Client: The target is a DUF5753 domain-containing protein from Actinomycetes.

Target sequence: MHDPRWLAAVPEAELVVALDEVGEHAARGHRVTVLIDLVPDNVSVLRGLAAEAVGEGARKVRVRPHGVDRVDLVYAAVELGRIAEDDAVEVQFDVTSAALLRADPAAFVRVDPFVVRSDGTVVPICAGLEDYALGTLGSFDDLVAAYDPEPVRDLCRVALTRALADTGPLVSWYEHLIRTAAEMRSGC

Starting minibinder: MEIREAILIDEDGRPNPVIIIELDDGSFTLVFLGEETTIKFAKNEEKAERILRKFAGEEIIYL

Folding the sequences together gives this model.
Amino acid sequence: MHDPRWLAAVPEAELVVALDEVGEHAARGHRVTVLIDLVPDNVSVLRGLAAEAVGEGARKVRVRPHGVDRVDLVYAAVELGRIAEDDAVEVQFDVTSAALLRADPAAFVRVDPFVVRSDGTVVPICAGLEDYALGTLGSFDDLVAAYDPEPVRDLCRVALTRALADTGPLVSWYEHLIRTAAEMRSGC
Amino acid sequence: MEIREAILIDEDGRPNPVIIIELDDGSFTLVFLGEETTIKFAKNEEKAERILRKFAGEEIIYL
């Protein structure tokens, strides 16, 4: 099986792959989400990258910004809007807004969704939070039942205070989480 | 290009912000800021309003 063996243990999981893996997984009949890391150097070609993934068979395009300023976040949203014109393609952009952070901060203090990495490691929320891993996937229910969620909740609370200082219509929430995690690790 | 913000009150009564980006060609990019941030396209204002109404239960609050 080309897929990781843990995939059978979580049949409802979203299969998230890099751009160069989309064609293989889509040809095997999987519902494929491409994850595109948006960086300053690739903002100008984002629509081309997303269109390539769709052409290879991706059903969902997920974009996660790293180090992209607020003007380029808006530009990226517009470019992704052109891909979203195809109703058969779902587009997710891993940003939020200062308005949502203020209106419902409790919604950002969470441990889900859980992400299963290709090696079977289960982490909360997003890749990059490996210090908060639940463990290696065997029984998902057992991992969740044994997991102490408070360190992740504390991470979210710290990241939230920092994200609320961010101005502009779009805020890179996952980047705030990952950066905060790295800072807290170095303070230990 | 013009950027506006609105709050959509969904059928559960919860506020859901949306960023409304009007492009120079009259099309719209709608950034729905909920649990997952999703992006929708509308080729004109009529379609954009139709999409916004689908997400809103009773009310759209323009900011």

Consultant: The structures and effects I describe come from computational prediction, not measurement, and real binding may differ.

Client: What happens with E36N and I39M in the binder?

Consultant: The variant ranks worse than the start. Binder loop residue E36 originally forms a salt bridge with target K60 and touches Q92, though it lies near the like-charged E90. I39, in the binder's fourth strand, packs against target A77, L80, V91 and F93 and pairs its backbone with V91. The variant has no reliable pose, so its contacts are unknown.

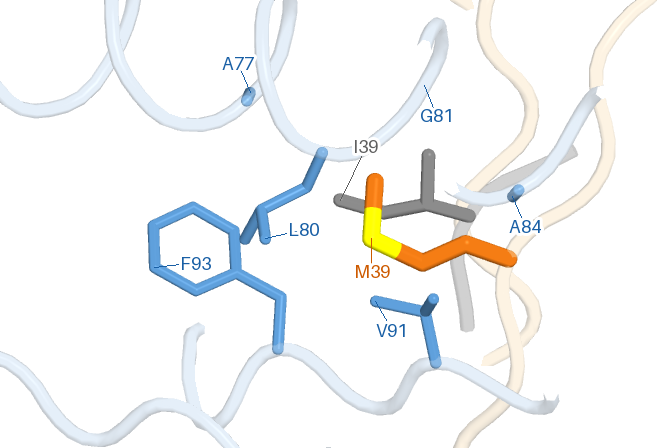
I39M beside target A77, L80, V91 and F93, with the old side chain gray, the new one orange and target residues blue. Dashes in these pictures mark polar contacts in a single prediction; the discussion ignores those that don't recur across predictions.

Client: And T37L with I39R?

Consultant: Predicted affinity decreases sharply, again without a trustworthy pose. Binder loop residue T37 originally hydrogen-bonds to the backbone of target F93 and V95. Leucine has no polar side chain, and arginine brings charge to a hydrophobic patch, so either could be responsible.

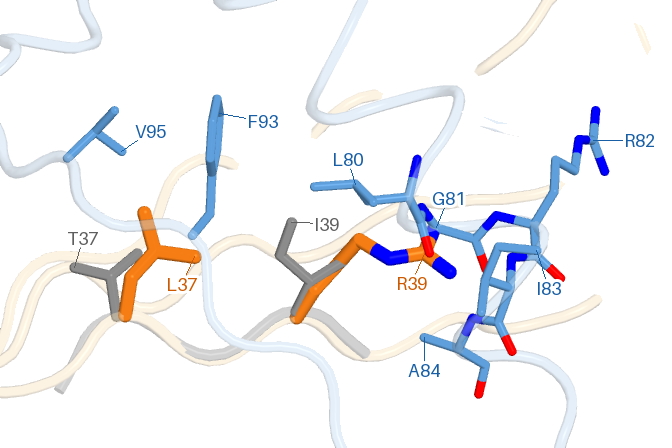
T37L and I39R, laid onto the earlier design's pose, near target L80, F93 and V95.

Client: How about P15K and T37N?

Consultant: Computed binding goes up, making this the working design. Position 15, in the binder's second strand, has no steady target contact either way. N37 keeps threonine's hydrogen bonds and adds another to the target's F93 backbone, which plausibly suits an amide. Binder I3 and I19 also gain packing on target P169 and L170, while E36 loses K60 and Q92. Neither mutation can be credited separately.

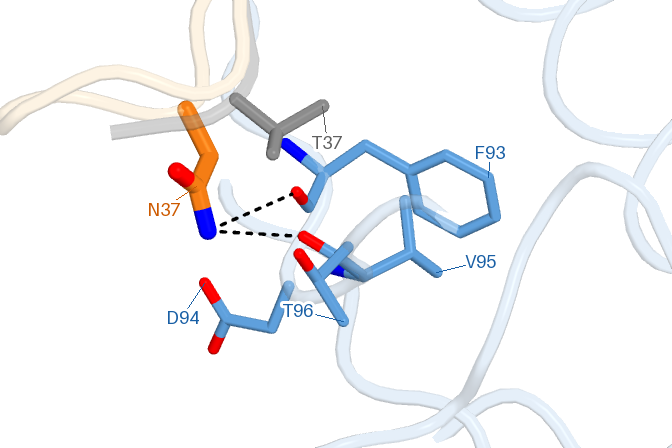
T37N alongside target F93, D94, V95 and T96.

Client: What does I7F do?

Consultant: It is predicted to bind better and joins the working design. In the binder's first strand, I7 has no stable contact, whereas F7 packs against target L100. The larger ring probably reaches hydrophobic surface that isoleucine cannot.

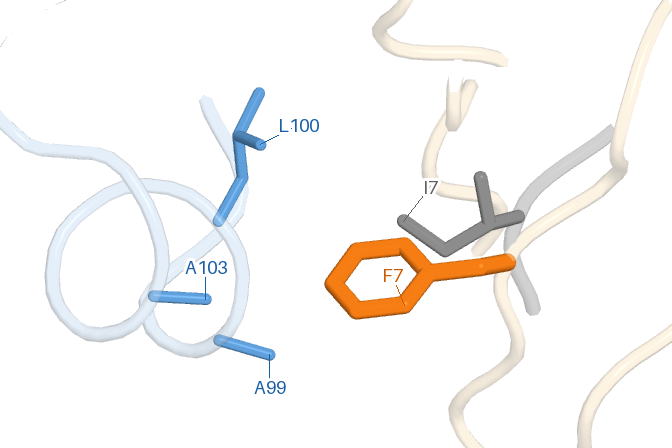
I7F near target A99, L100 and A103.

Client: What about D25M with T38W?

Consultant: That variant ranks far worse. Binder loop residue D25 gives up its salt bridge with target R82, and methionine makes no lasting contact. In the fourth strand, T38 only grazes target V91, while W38 lies against Q92. That packing apparently cannot offset the costs, probably including the lost charge pair.

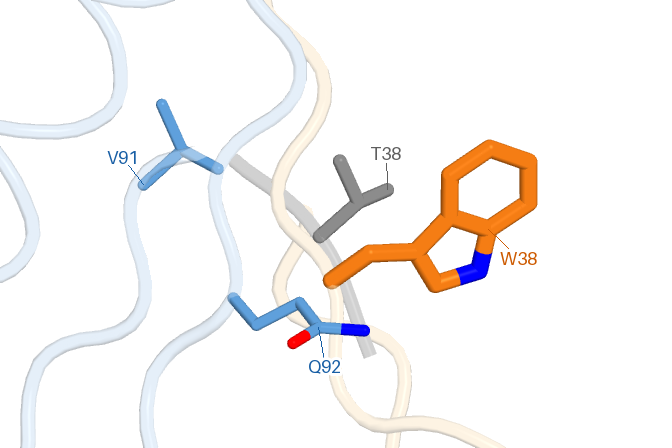
T38W beside target V91 and Q92.

Client: And I21Q?

Consultant: Computed binding goes down steeply. I21, in the binder's second strand, rests against V78 on a target helix. Glutamine only brushes V74, A77, V78 and L170, suggesting that this nonpolar surface needs a hydrophobic partner.

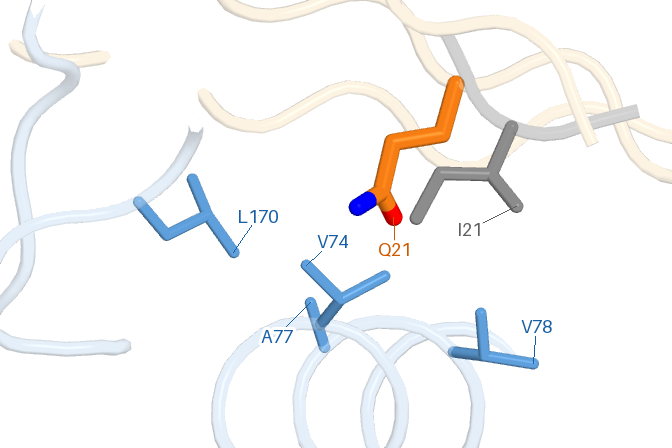
I21Q among target V74, A77, V78 and L170.

Client: How do I19V and F41Y fare?

Consultant: Predicted affinity increases, and both enter the working design. V19, in the binder's second strand, still packs on target L170. Y41, in the fourth, retains phenylalanine's contacts with target G81, R82 and E85 and adds a hydrogen bond to R82. Its hydroxyl may suit these charged neighbors, though the mutations are not tested apart. The gain comes despite binder E36 nearing target E90 again.

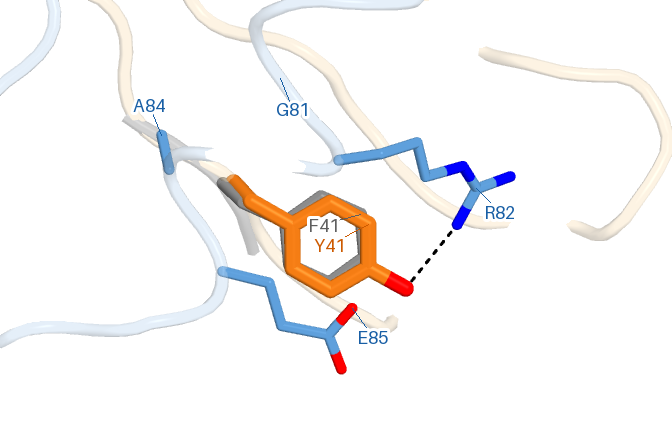
F41Y against target G81, R82, A84 and E85.

Client: What comes of F7I with N37V?

Consultant: The variant underperforms badly in silico. Binder F7 packs against target L100 and A103, and returning to isoleucine loses both, consistent with the earlier I7F result. V37 touches target F93 but lacks asparagine's hydrogen bonds to the F93 and V95 backbone, which may add to the loss.

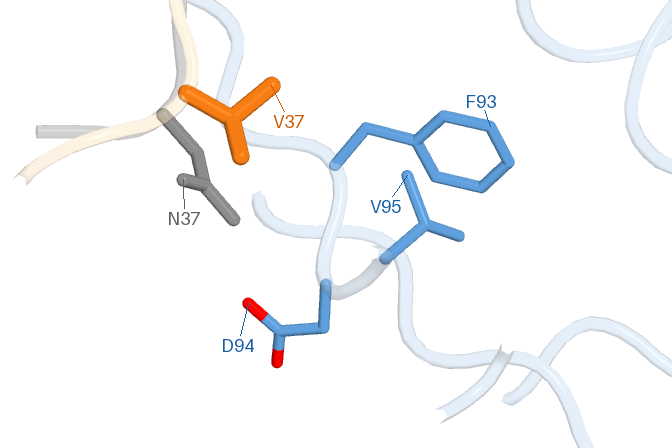
N37V next to target F93, D94 and V95.

Client: And D12R?

Consultant: It ranks worse. Neither residue at this binder loop position engages the target steadily, so the contacts leave the result unexplained.

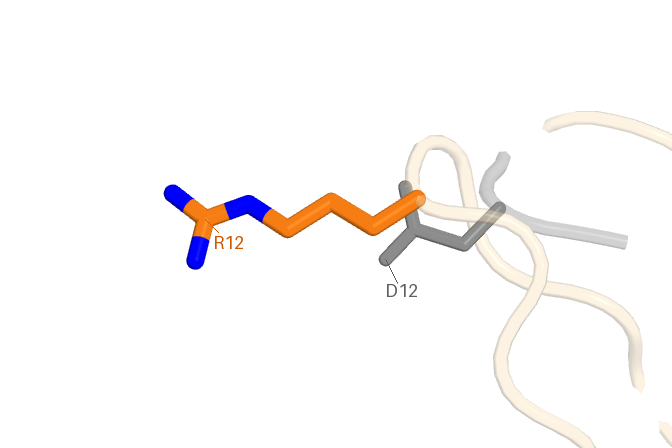
D12R, with no target residue close enough to draw.

Client: What about I39V and A48L?

Consultant: Together they are predicted to bind worse. V39 keeps target L80 and V91, including the backbone pairing, but loses F93, perhaps because it is too short. Position 48, in the binder's helix, has no steady contact either way. New contacts from binder E5 to target S97 and binder T29 to target G81 do not compensate.

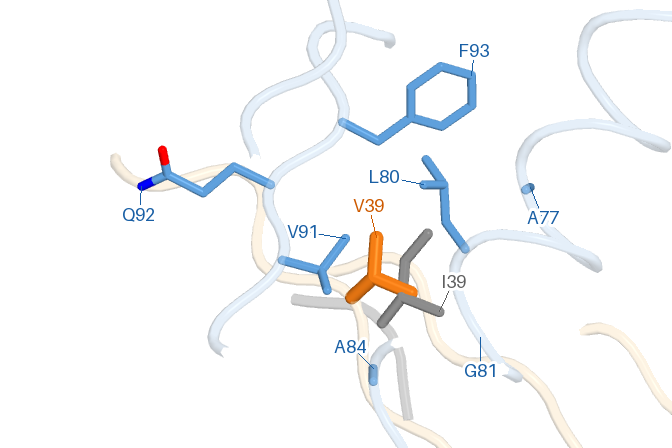
I39V among target A77, L80, V91 and F93.

Client: How does T38G with A42I turn out?

Consultant: Predicted affinity decreases greatly. Both lie in the binder's fourth strand, where 38 still just grazes target V91 and 42 still lacks steady contact. However, neighboring N37 loses its hydrogen bonds to target F93 and V95. Glycine may loosen the strand, although A42I could also contribute.

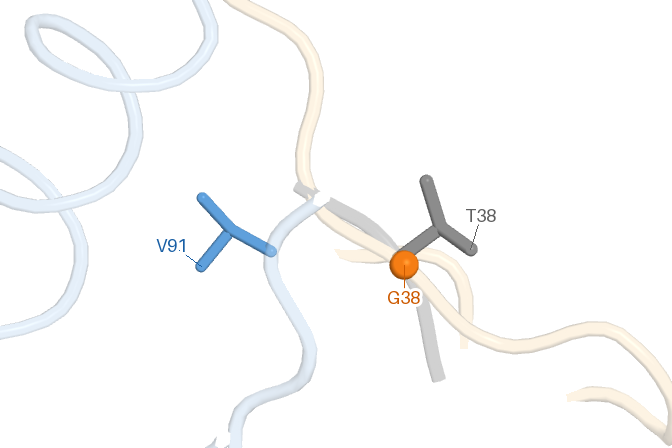
T38G beside target V91.

Client: And D25L with V31A?

Consultant: Computed binding goes down. L25 cannot form the salt bridge with target R82, and binder Y41 loses its hydrogen bond to that arginine too. In the binder's third strand, A31 gives up valine's faint contact with target A77 and L170. The losses around R82 seem the likelier cause.

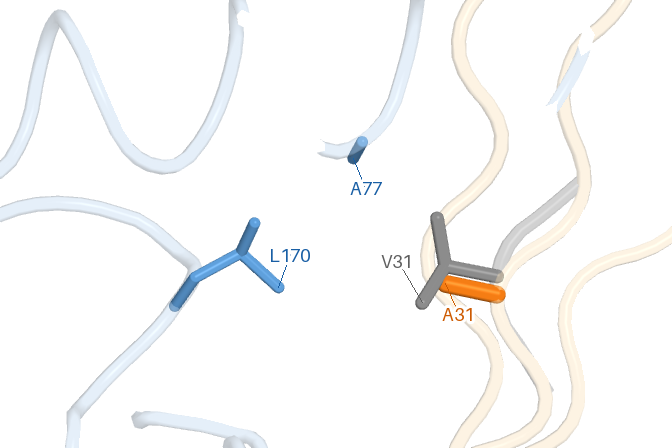
V31A near target A77 and L170.

Client: What do L33F and T38D do?

Consultant: They underperform in silico. Binder loop residue L33 packs against target V95, T96 and S97, and phenylalanine loses S97. D38 trades a light touch on target V91 for a negative charge near E90, which is probably repulsive. Binder I39 also loses its packing on V91.

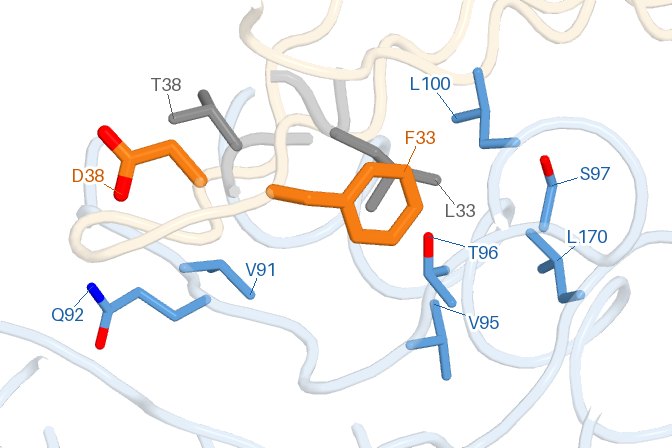
L33F and T38D with target V91, Q92, V95, T96 and S97.

Client: How about F7K and V31I?

Consultant: This variant ranks worse. K7 loses the ring's packing on target L100 and A103, as isoleucine does. I31 makes only glancing contact, now with target A77, F93 and V95, and binder L33 loses target S97. The missing ring is a likely contributor.

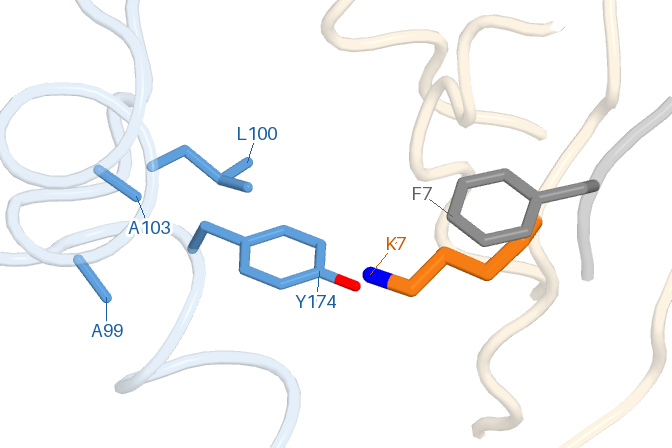
F7K near target A99, L100, A103 and Y174.

Client: And K40V?

Consultant: Predicted affinity decreases. Neither residue at this spot in the binder's fourth strand contacts the target steadily, but adjacent I39 loses its packing on target V91, so the effect may be indirect.

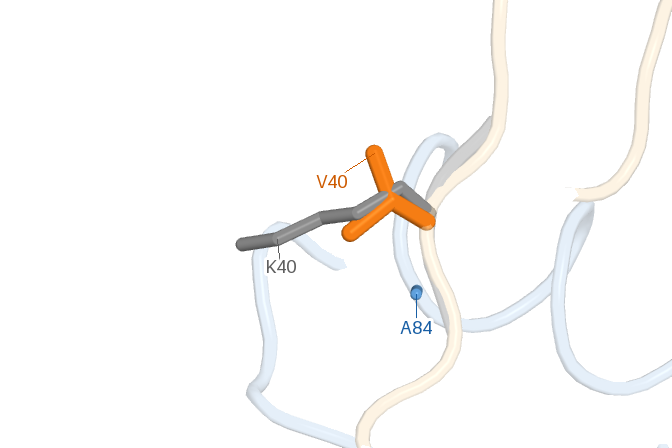
K40V near target A84.

Client: What happens with M1V and I3W?

Consultant: The variant is predicted to bind worse. At the binder's N-terminus, M1 skims target V74 and V78, while valine skims only V74. In the first strand, I3 packs against target V74 and P169, but tryptophan keeps only P169. Its bulk may fit poorly there.

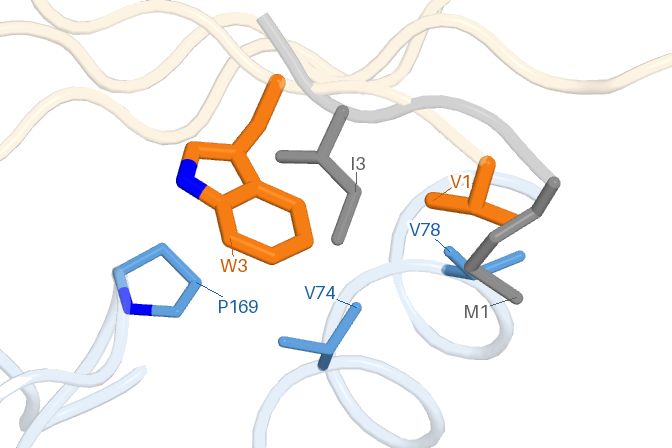
M1V and I3W beside target V74, V78 and P169.

Client: And D25Y with I39L?

Consultant: Computed binding goes down sharply. L39 keeps isoleucine's contacts with target L80, V91 and F93, whereas Y25 loses the salt bridge to target R82. Every variant replacing D25 ranks worse, which points to that bridge, but each carries a second mutation, and leucine's different shape may matter here.

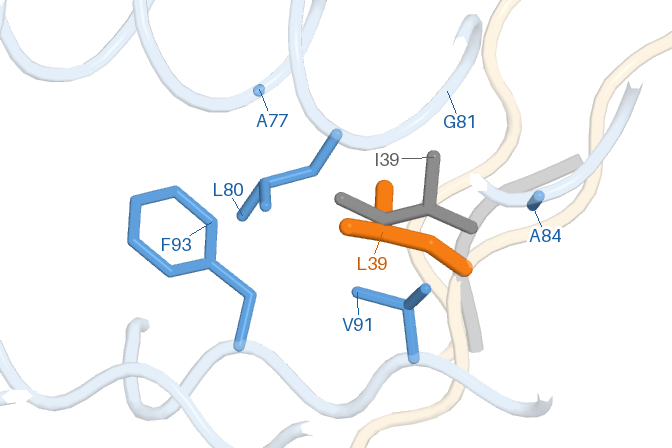
I39L among target A77, L80, V91 and F93.

Client: Which design is best overall?

Consultant: The working design carrying I7F, P15K, I19V, T37N and F41Y. It ranks far better than the start, and its interface is confidently predicted.

Final sequence: MEIREAFLIDEDGRKNPVVIIELDDGSFTLVFLGEENTIKYAKNEEKAERILRKFAGEEIIYL

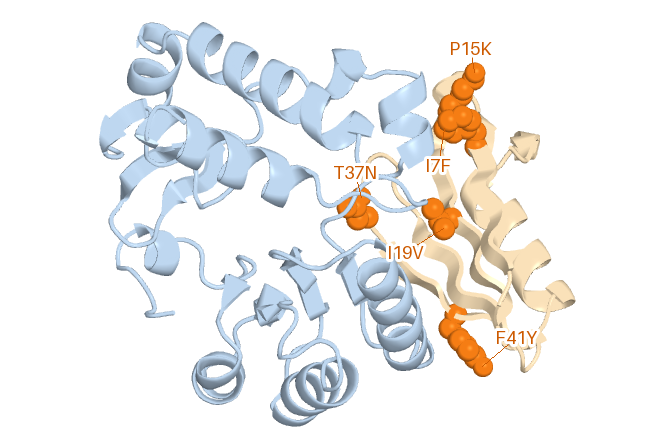
The whole final complex, with the target pale blue, the binder pale orange and side chains that differ from the start as orange spheres.

Client: What does this target want from a binder?

Consultant: The predictions favor hydrophobic side chains along its helices and nearby loops: binder F7 on target L100 and A103, I21 and L23 on V78, I3 on V74 and P169, V19 on L170, and L33 on V95 through S97. Single mutations support the ring at 7 and the nonpolar residue at 21, while the other preferences are less certain.

At the target's strand, they favor binder I39, paired with V91 and packed against L80 and F93, and polar N37 bonding to the F93 and V95 backbone. Target R82 appears to want an acidic partner at binder position 25 and a hydrogen-bonding ring at 41.

They argue against polar residues at binder positions 7 and 21, losing the charge at 25, nonpolar residues at 37, and replacing I39 or T38, particularly with further negative charge near target E90. Even positions without steady contact, such as binder D12 and K40, cannot be assumed free to change.